Biochemist: The target is UPF0346 protein GTNG_1419 from Geobacillus thermodenitrificans.

Target sequence: MEKSFYRYLLRFRHGYEEDPVVRFANGAYDDHGFPKGSADYEELSGYLELNGDYLESMVIFDELWEQFLHET

Starting minibinder: PPASREEREAMARRLRELAEEEARRAGLPDLMAEQSYRWLDEVRQKLLAVPDEDLEALYEKLEARVLDRIARHKVRREREEAEEREEGGAGRRQ

Computed backbone of the complex, before any changes:
């Protein structure tokens, strides 16, 4: 079983283009430094705080993180 | 005129001190652990490396990130504590 926040996030790439979640997914896809194998909240959060210019706010990440955890 | 390395180091120290103070005030001493200091070292590296014309804007952005990081961890801690009370409280209400 693979549990990867990055793979979960990529599901959102093909929605409404102005949706901040869609923008986050496409930004992360284009970001060569994104920690793709990470399942560590602190690692992902810290990365996005410093390098996630495509993420409108950290609230979006926190909400998606909770959804990711609840999808097993 | 370009900011010296010493000035950029001082900016990084101010952000580290801010993080330490705000974590203490928020009741999150465990937040100031190895992972947080690694994060602050990355903050320092960005301040040392950024072009001079972007330095002030980056500093303001990183200051906001420090405060937001503390606030977000406080919310998460409060959720954990509320969940623990519900587990204990559920046993009592019956």
């Amino acid at each position: 079983m693979e549990k990867s926040f990055y793979r979960y996030l990529l599901r959102f790439r093909h929605g409404y283009e102005e949706d901040p979640v869609v923008r986050f997914a496409n930004g992360a896809y284009d970001d060569h430094g994104f920690p793709k194998g990470s399942a560590d909240y602190e690692e992902l959060s810290g990365y996005l705080e410093l390098n996630g210019d495509y993420l409108e706010s950290m609230v979006i990440f926190d909400e998606l993180w909770e959804q990711f955890l609840h999808e097993t | 005129p370009p900011a010296s390395r010493e000035e950029r180091e001082a900016m990084a120290r101010r952000l580290r001190e801010l993080a330490e103070e705000e974590a203490r005030r928020a009741g999150l001493p465990d937040l100031m652990a190895e992972q947080s200091y690694r994060w602050l070292d990355e903050v320092r590296q960005k301040l040392l490396a950024v072009p001079d014309e972007d330095l002030e804007a980056l500093y303001e952005k990183l200051e906001a990130r420090v405060l937001d990081r503390i606030a977000r961890h406080k919310v998460r801690r409060e959720r954990e504590e509320a969940e623990e009370r519900e587990e204990g409280g559920a046993g009592r209400r019956q």

Structural biologist: All structures and outcomes here are computed predictions, untested by experiment.

Biochemist: What does Arg76Met/Glu83Arg do to the starting binder?

Structural biologist: Predicted binding is weaker. Binder Arg76 lies against target Tyr41 and forms a salt bridge with target Glu66; neutral methionine instead meets target Asp62, and the pose shifts. Position 83 has no lasting contact either way, but neither change is isolated.

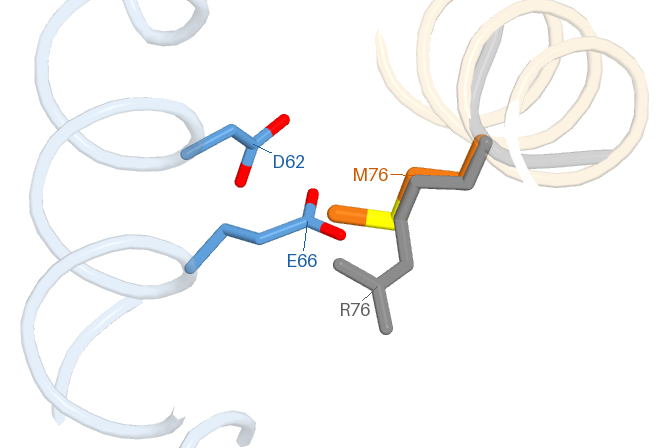
Arg76Met with target Asp62 and Glu66, the old binder overlaid on the new pose (old side chain gray, new orange, target residues blue). Here and below, any dashes link polar atoms that lie close in one sampled model; the text counts only contacts that most of the models share.

Biochemist: And Gln35Arg/Trp39Phe/Arg76Met?

Structural biologist: Predicted binding is about the same, so the start stays. Binder Arg35 gains a salt bridge to target Glu42, while Phe39 lacks tryptophan's hydrogen bonds to target Gly46 and Glu49, and Met76 loses the bridge to target Glu66. Gains and losses may cancel.

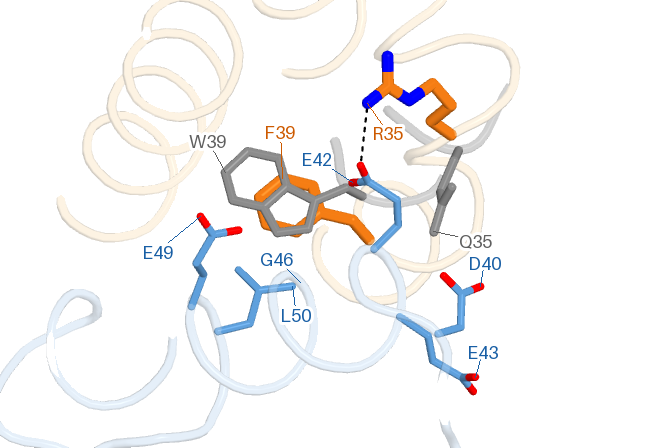
Trp39Phe and Gln35Arg with target Glu42, Gly46, Glu49 and Leu50.

Biochemist: What about Gln35His alone?

Structural biologist: The predicted effect is positive, making this the best design so far. Both side chains rest against target Glu42 from the binder's second helix, so the contacts don't explain the gain.

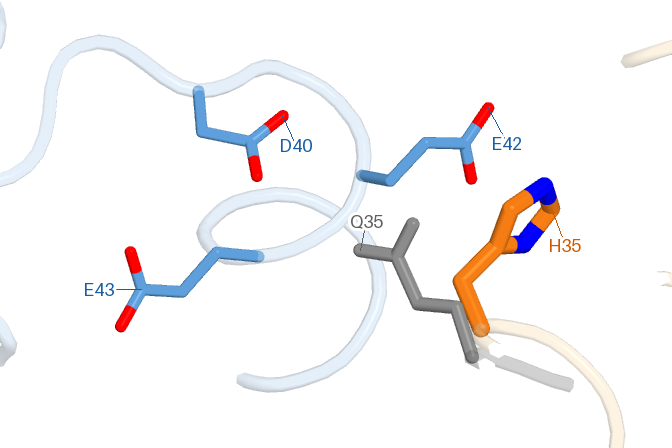
Gln35His with target Asp40, Glu42 and Glu43.

Biochemist: How does Arg69His/Arg76Met fare on that design?

Structural biologist: It weakens predicted binding. In the binder's third helix, Arg69 forms salt bridges with target Glu42 and Glu49, whereas mostly neutral histidine touches and hydrogen-bonds only Glu49. Met76 keeps arginine's contact with target Tyr41. Removing positive charges beside an acidic surface plausibly hurts.

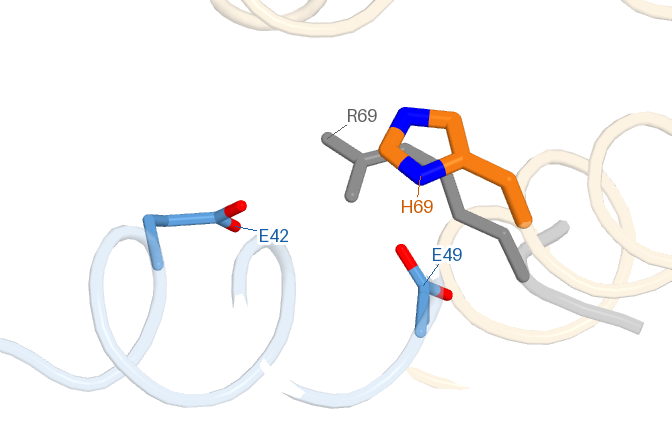
Arg69His with target Glu42 and Glu49.

Biochemist: What happens with His35Gln/His73Arg?

Structural biologist: Predicted binding is stronger, and both changes carry forward. Binder His73 hydrogen-bonds target Glu42; arginine makes salt bridges to target Glu42 and Glu49 and hydrogen-bonds Ser45. With binder Gln35 restored, still against target Glu42, only Arg73 differs from the start, which suggests its charge and reach help.

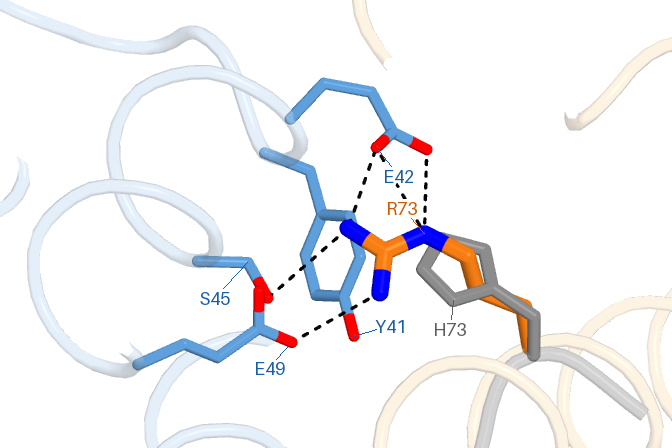
His73Arg with target Glu42, Ser45 and Glu49.

Biochemist: And Ala33Asn/Arg69His/Arg73His/Arg76Met?

Structural biologist: The predicted effect is strongly negative. The three binder arginines being replaced pair with target Glu42, Glu49 and Glu66, so lost charge attraction is a likely cause. The variant has no reliable placement, leaving its contacts unknown.

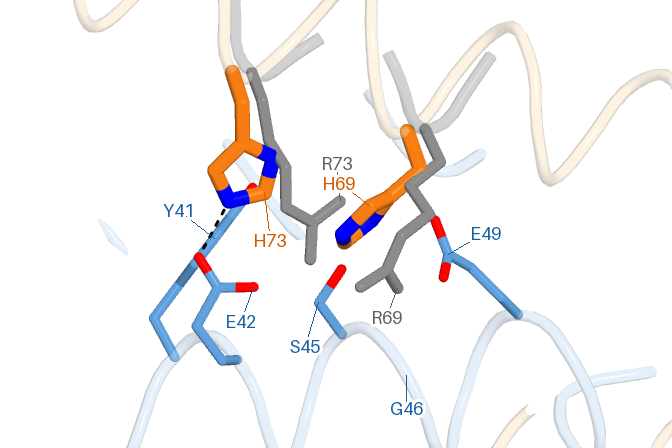
Arg73His and Arg69His with target Glu42, Ser45 and Glu49.

Biochemist: What of Arg65Ile/Arg69His/Arg73His/Arg76Met?

Structural biologist: Binding is predicted to weaken. Binder Ile65 still touches target Glu49 but cannot hydrogen-bond its backbone as arginine does. The histidines replace salt bridges with hydrogen bonds, and Met76 retains only target Tyr41. Together, these changes probably strip too much charge from the third helix.

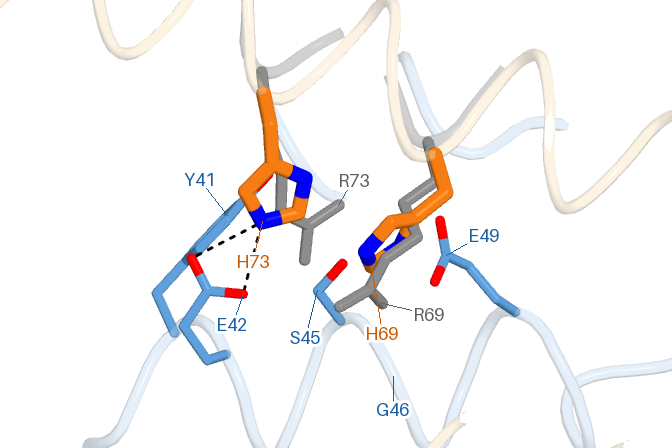
Arg73His and Arg69His with target Tyr41, Glu42 and Glu49.

Biochemist: What does Ala33Asn do by itself?

Structural biologist: The predicted effect is neutral, and the change isn't kept. Neither side chain at this binder loop position steadily touches the target.

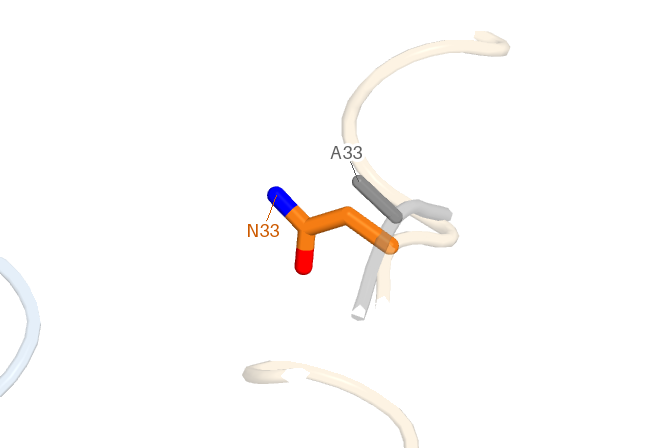
Ala33Asn, with no target residue near enough to draw.

Biochemist: How about Pro29Glu/Val43Ile/Arg76Met?

Structural biologist: Predicted binding is weaker than for the best design so far. Binder loop position 29 has no lasting contact, and Ile43, like valine, meets target Leu50. Met76 leaves target Tyr41 and Glu66 for Asp62. The lost salt bridge may matter, though this trial cannot separate the changes.

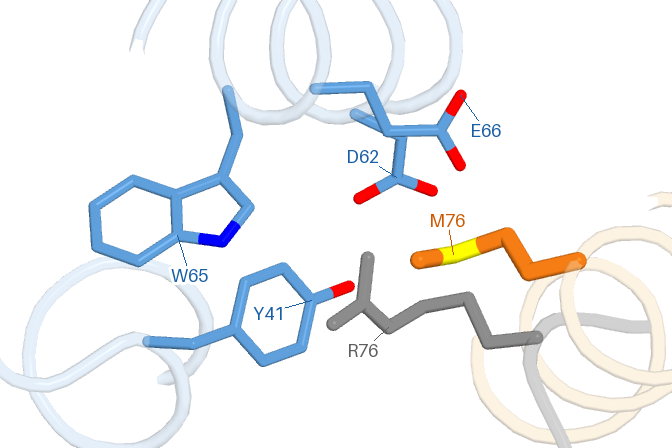
Arg76Met with target Tyr41, Asp62 and Glu66.

Biochemist: And Arg69His on its own?

Structural biologist: Its predicted effect is negative. The salt bridge to target Glu49 becomes a hydrogen bond, and binder Trp39 loses its bond to the backbone of target Gly46. In this setting, position 69 seems to benefit from a full positive charge.

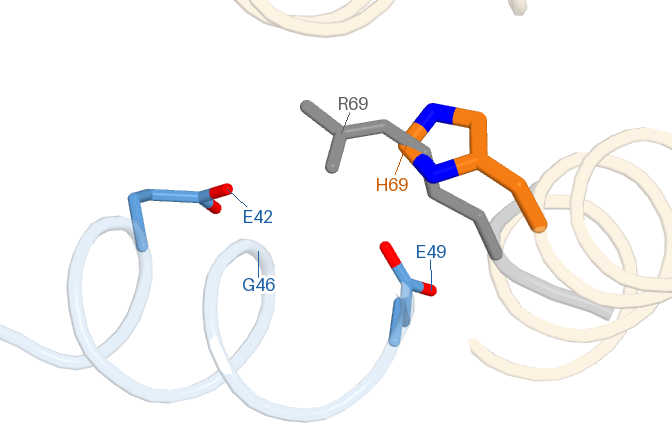
Arg69His with target Glu42, Gly46 and Glu49.

Biochemist: What comes of Arg5Gln/Trp39Phe/Arg76Met/Gly89Arg?

Structural biologist: Much weaker predicted binding. Binder positions 5 and 89 make no steady contact. Phe39 touches target Glu49 and Leu50 but lacks the indole nitrogen for hydrogen bonding, and Met76 loses the bridge to target Glu66. That pair is tolerated in the earlier trial with binder Arg35 and His73, so context probably matters.

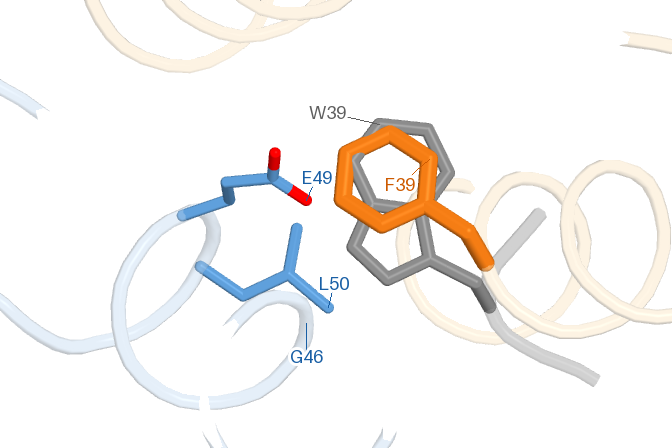
Trp39Phe with target Gly46, Glu49 and Leu50.

Biochemist: And Ala33Asn/Arg65Ile/Arg73His/Glu83Arg?

Structural biologist: Predicted binding strengthens, and all four changes enter the best design so far. The contacts don't show why. Binder Ile65 keeps touching target Glu49 without the backbone hydrogen bond, His73 trades salt bridges for a hydrogen bond to target Glu42, and binder Asn33 and Arg83 have no steady partners. No single change can take the credit.

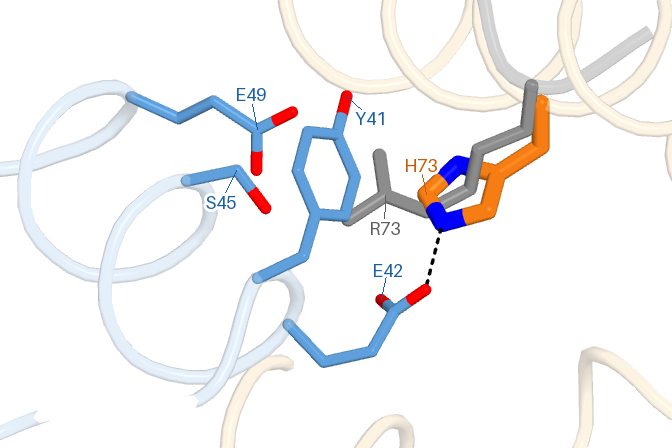
Arg73His with target Glu42, Ser45 and Glu49.

Biochemist: From there, what does Val43Ile/Arg69His do?

Structural biologist: Predicted binding is essentially unchanged, so the pair isn't kept. Binder Ile43 maintains the contact with target Leu50, while His69 gives up salt bridges for a hydrogen bond to target Glu49. A new bridge from binder Arg79 to target Glu66 may compensate.

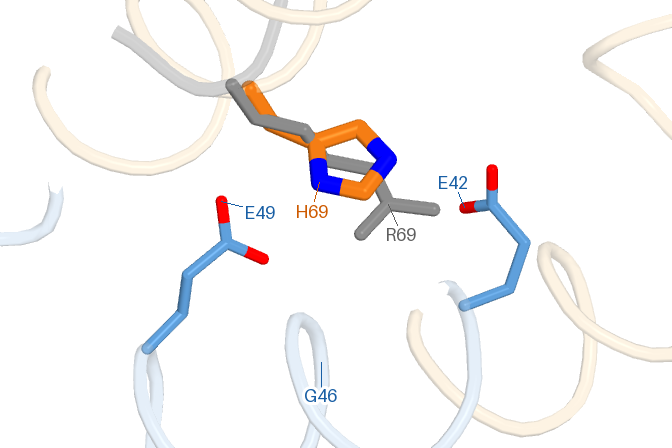
Arg69His with target Glu42, Gly46 and Glu49.

Biochemist: What about Gln35His/Trp39Arg/Arg72Ser?

Structural biologist: Binding is predicted to be far weaker, with no dependable pose. Beforehand, binder Trp39 covers target Gly46, Glu49 and Leu50, while binder Arg72 bridges target Glu49 and Asp62, hydrogen-bonds Tyr41 and touches Met58. Serine is probably too short for that job, and arginine a poor substitute for a broad aromatic ring, but their separate costs are unknown.

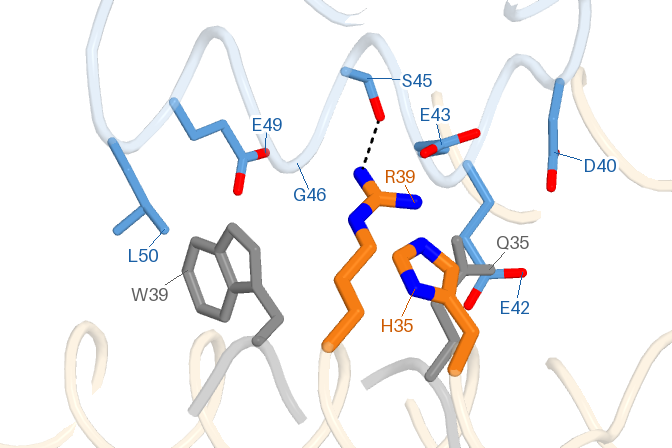
Trp39Arg and Gln35His with target Glu42, Gly46, Glu49 and Leu50.

Biochemist: And Val43Phe?

Structural biologist: It has a large negative predicted effect. Valine on the binder's second helix sits against target Leu50; with phenylalanine, the complex cannot be modelled confidently. Since isoleucine preserves that contact, the ring may simply be too bulky.

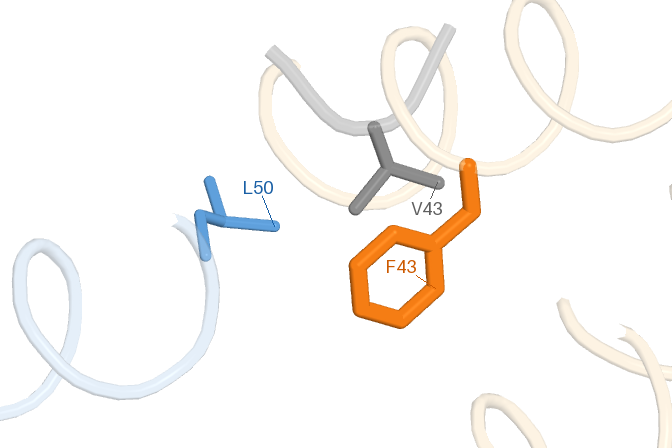
Val43Phe with target Leu50.

Biochemist: How does Val43Ile/Arg69His/Arg76Met fare?

Structural biologist: Predicted binding is slightly stronger, and the changes are kept. Binder Ile43 stays against target Leu50, and His69 again swaps salt bridges for a hydrogen bond to target Glu49. Met76 loses its salt bridge but nestles against target Tyr41, Trp65 and Glu66. Only Met76 distinguishes this from the neutral Val43Ile/Arg69His trial, so its flexible, nonpolar chain may suit those aromatic rings in this setting.

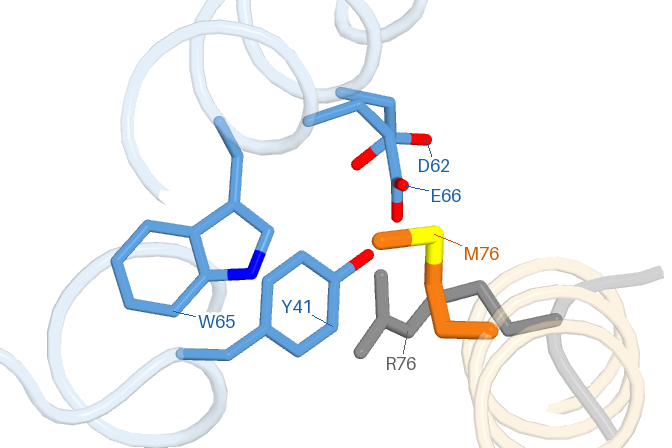
Arg76Met with target Tyr41, Trp65 and Glu66.

Biochemist: Which design is best overall?

Structural biologist: That one, with far stronger predicted binding than the start. It carries Ala33Asn/Val43Ile/Arg65Ile/Arg69His/Arg76Met/Glu83Arg.

Final sequence: PPASREEREAMARRLRELAEEEARRAGLPDLMNEQSYRWLDEIRQKLLAVPDEDLEALYEKLEAIVLDHIARHKVMREREEAREREEGGAGRRQ

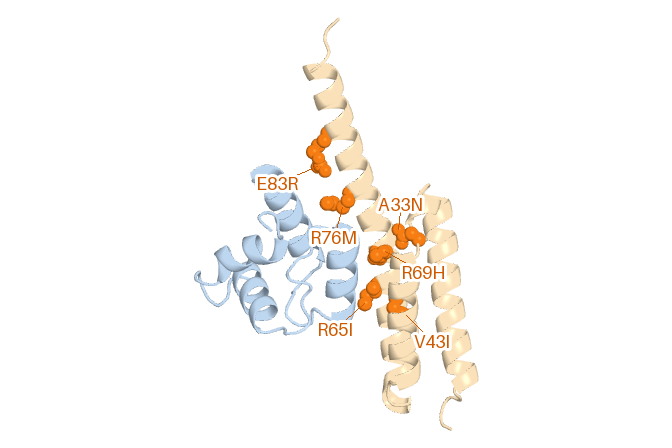
The final complex, target pale blue and binder pale orange, with side chains that differ from the start as orange spheres.

Biochemist: So what does this target want from a binder?

Structural biologist: The predictions favor nonpolar contact around target Leu50, with hydrogen bond donors and positive charges facing the acidic residues. On the binder's second helix, that means tryptophan at 39, offering both a broad ring and a donor, and valine or isoleucine at 43. Binder Glu42 and Lys46 also lie against target Leu50, while binder Asn33 and Ser36 hydrogen-bond target Glu42 in the final model.

On the third helix, every leading design keeps Arg72, which reaches target Glu49 and Asp62. The final one sets binder Ile65 and His69 against target Glu49, His73 and Met76 against target Tyr41, and Arg83 in a salt bridge with target Glu66. These choices depend on one another: His69 alone weakens predicted binding in an earlier design, and most combinations containing Met76 do too.

The predictions argue against phenylalanine at binder position 43, replacing Trp39 and Arg72 together, and removing the arginines at 69, 73 and 76 all at once without compensating changes.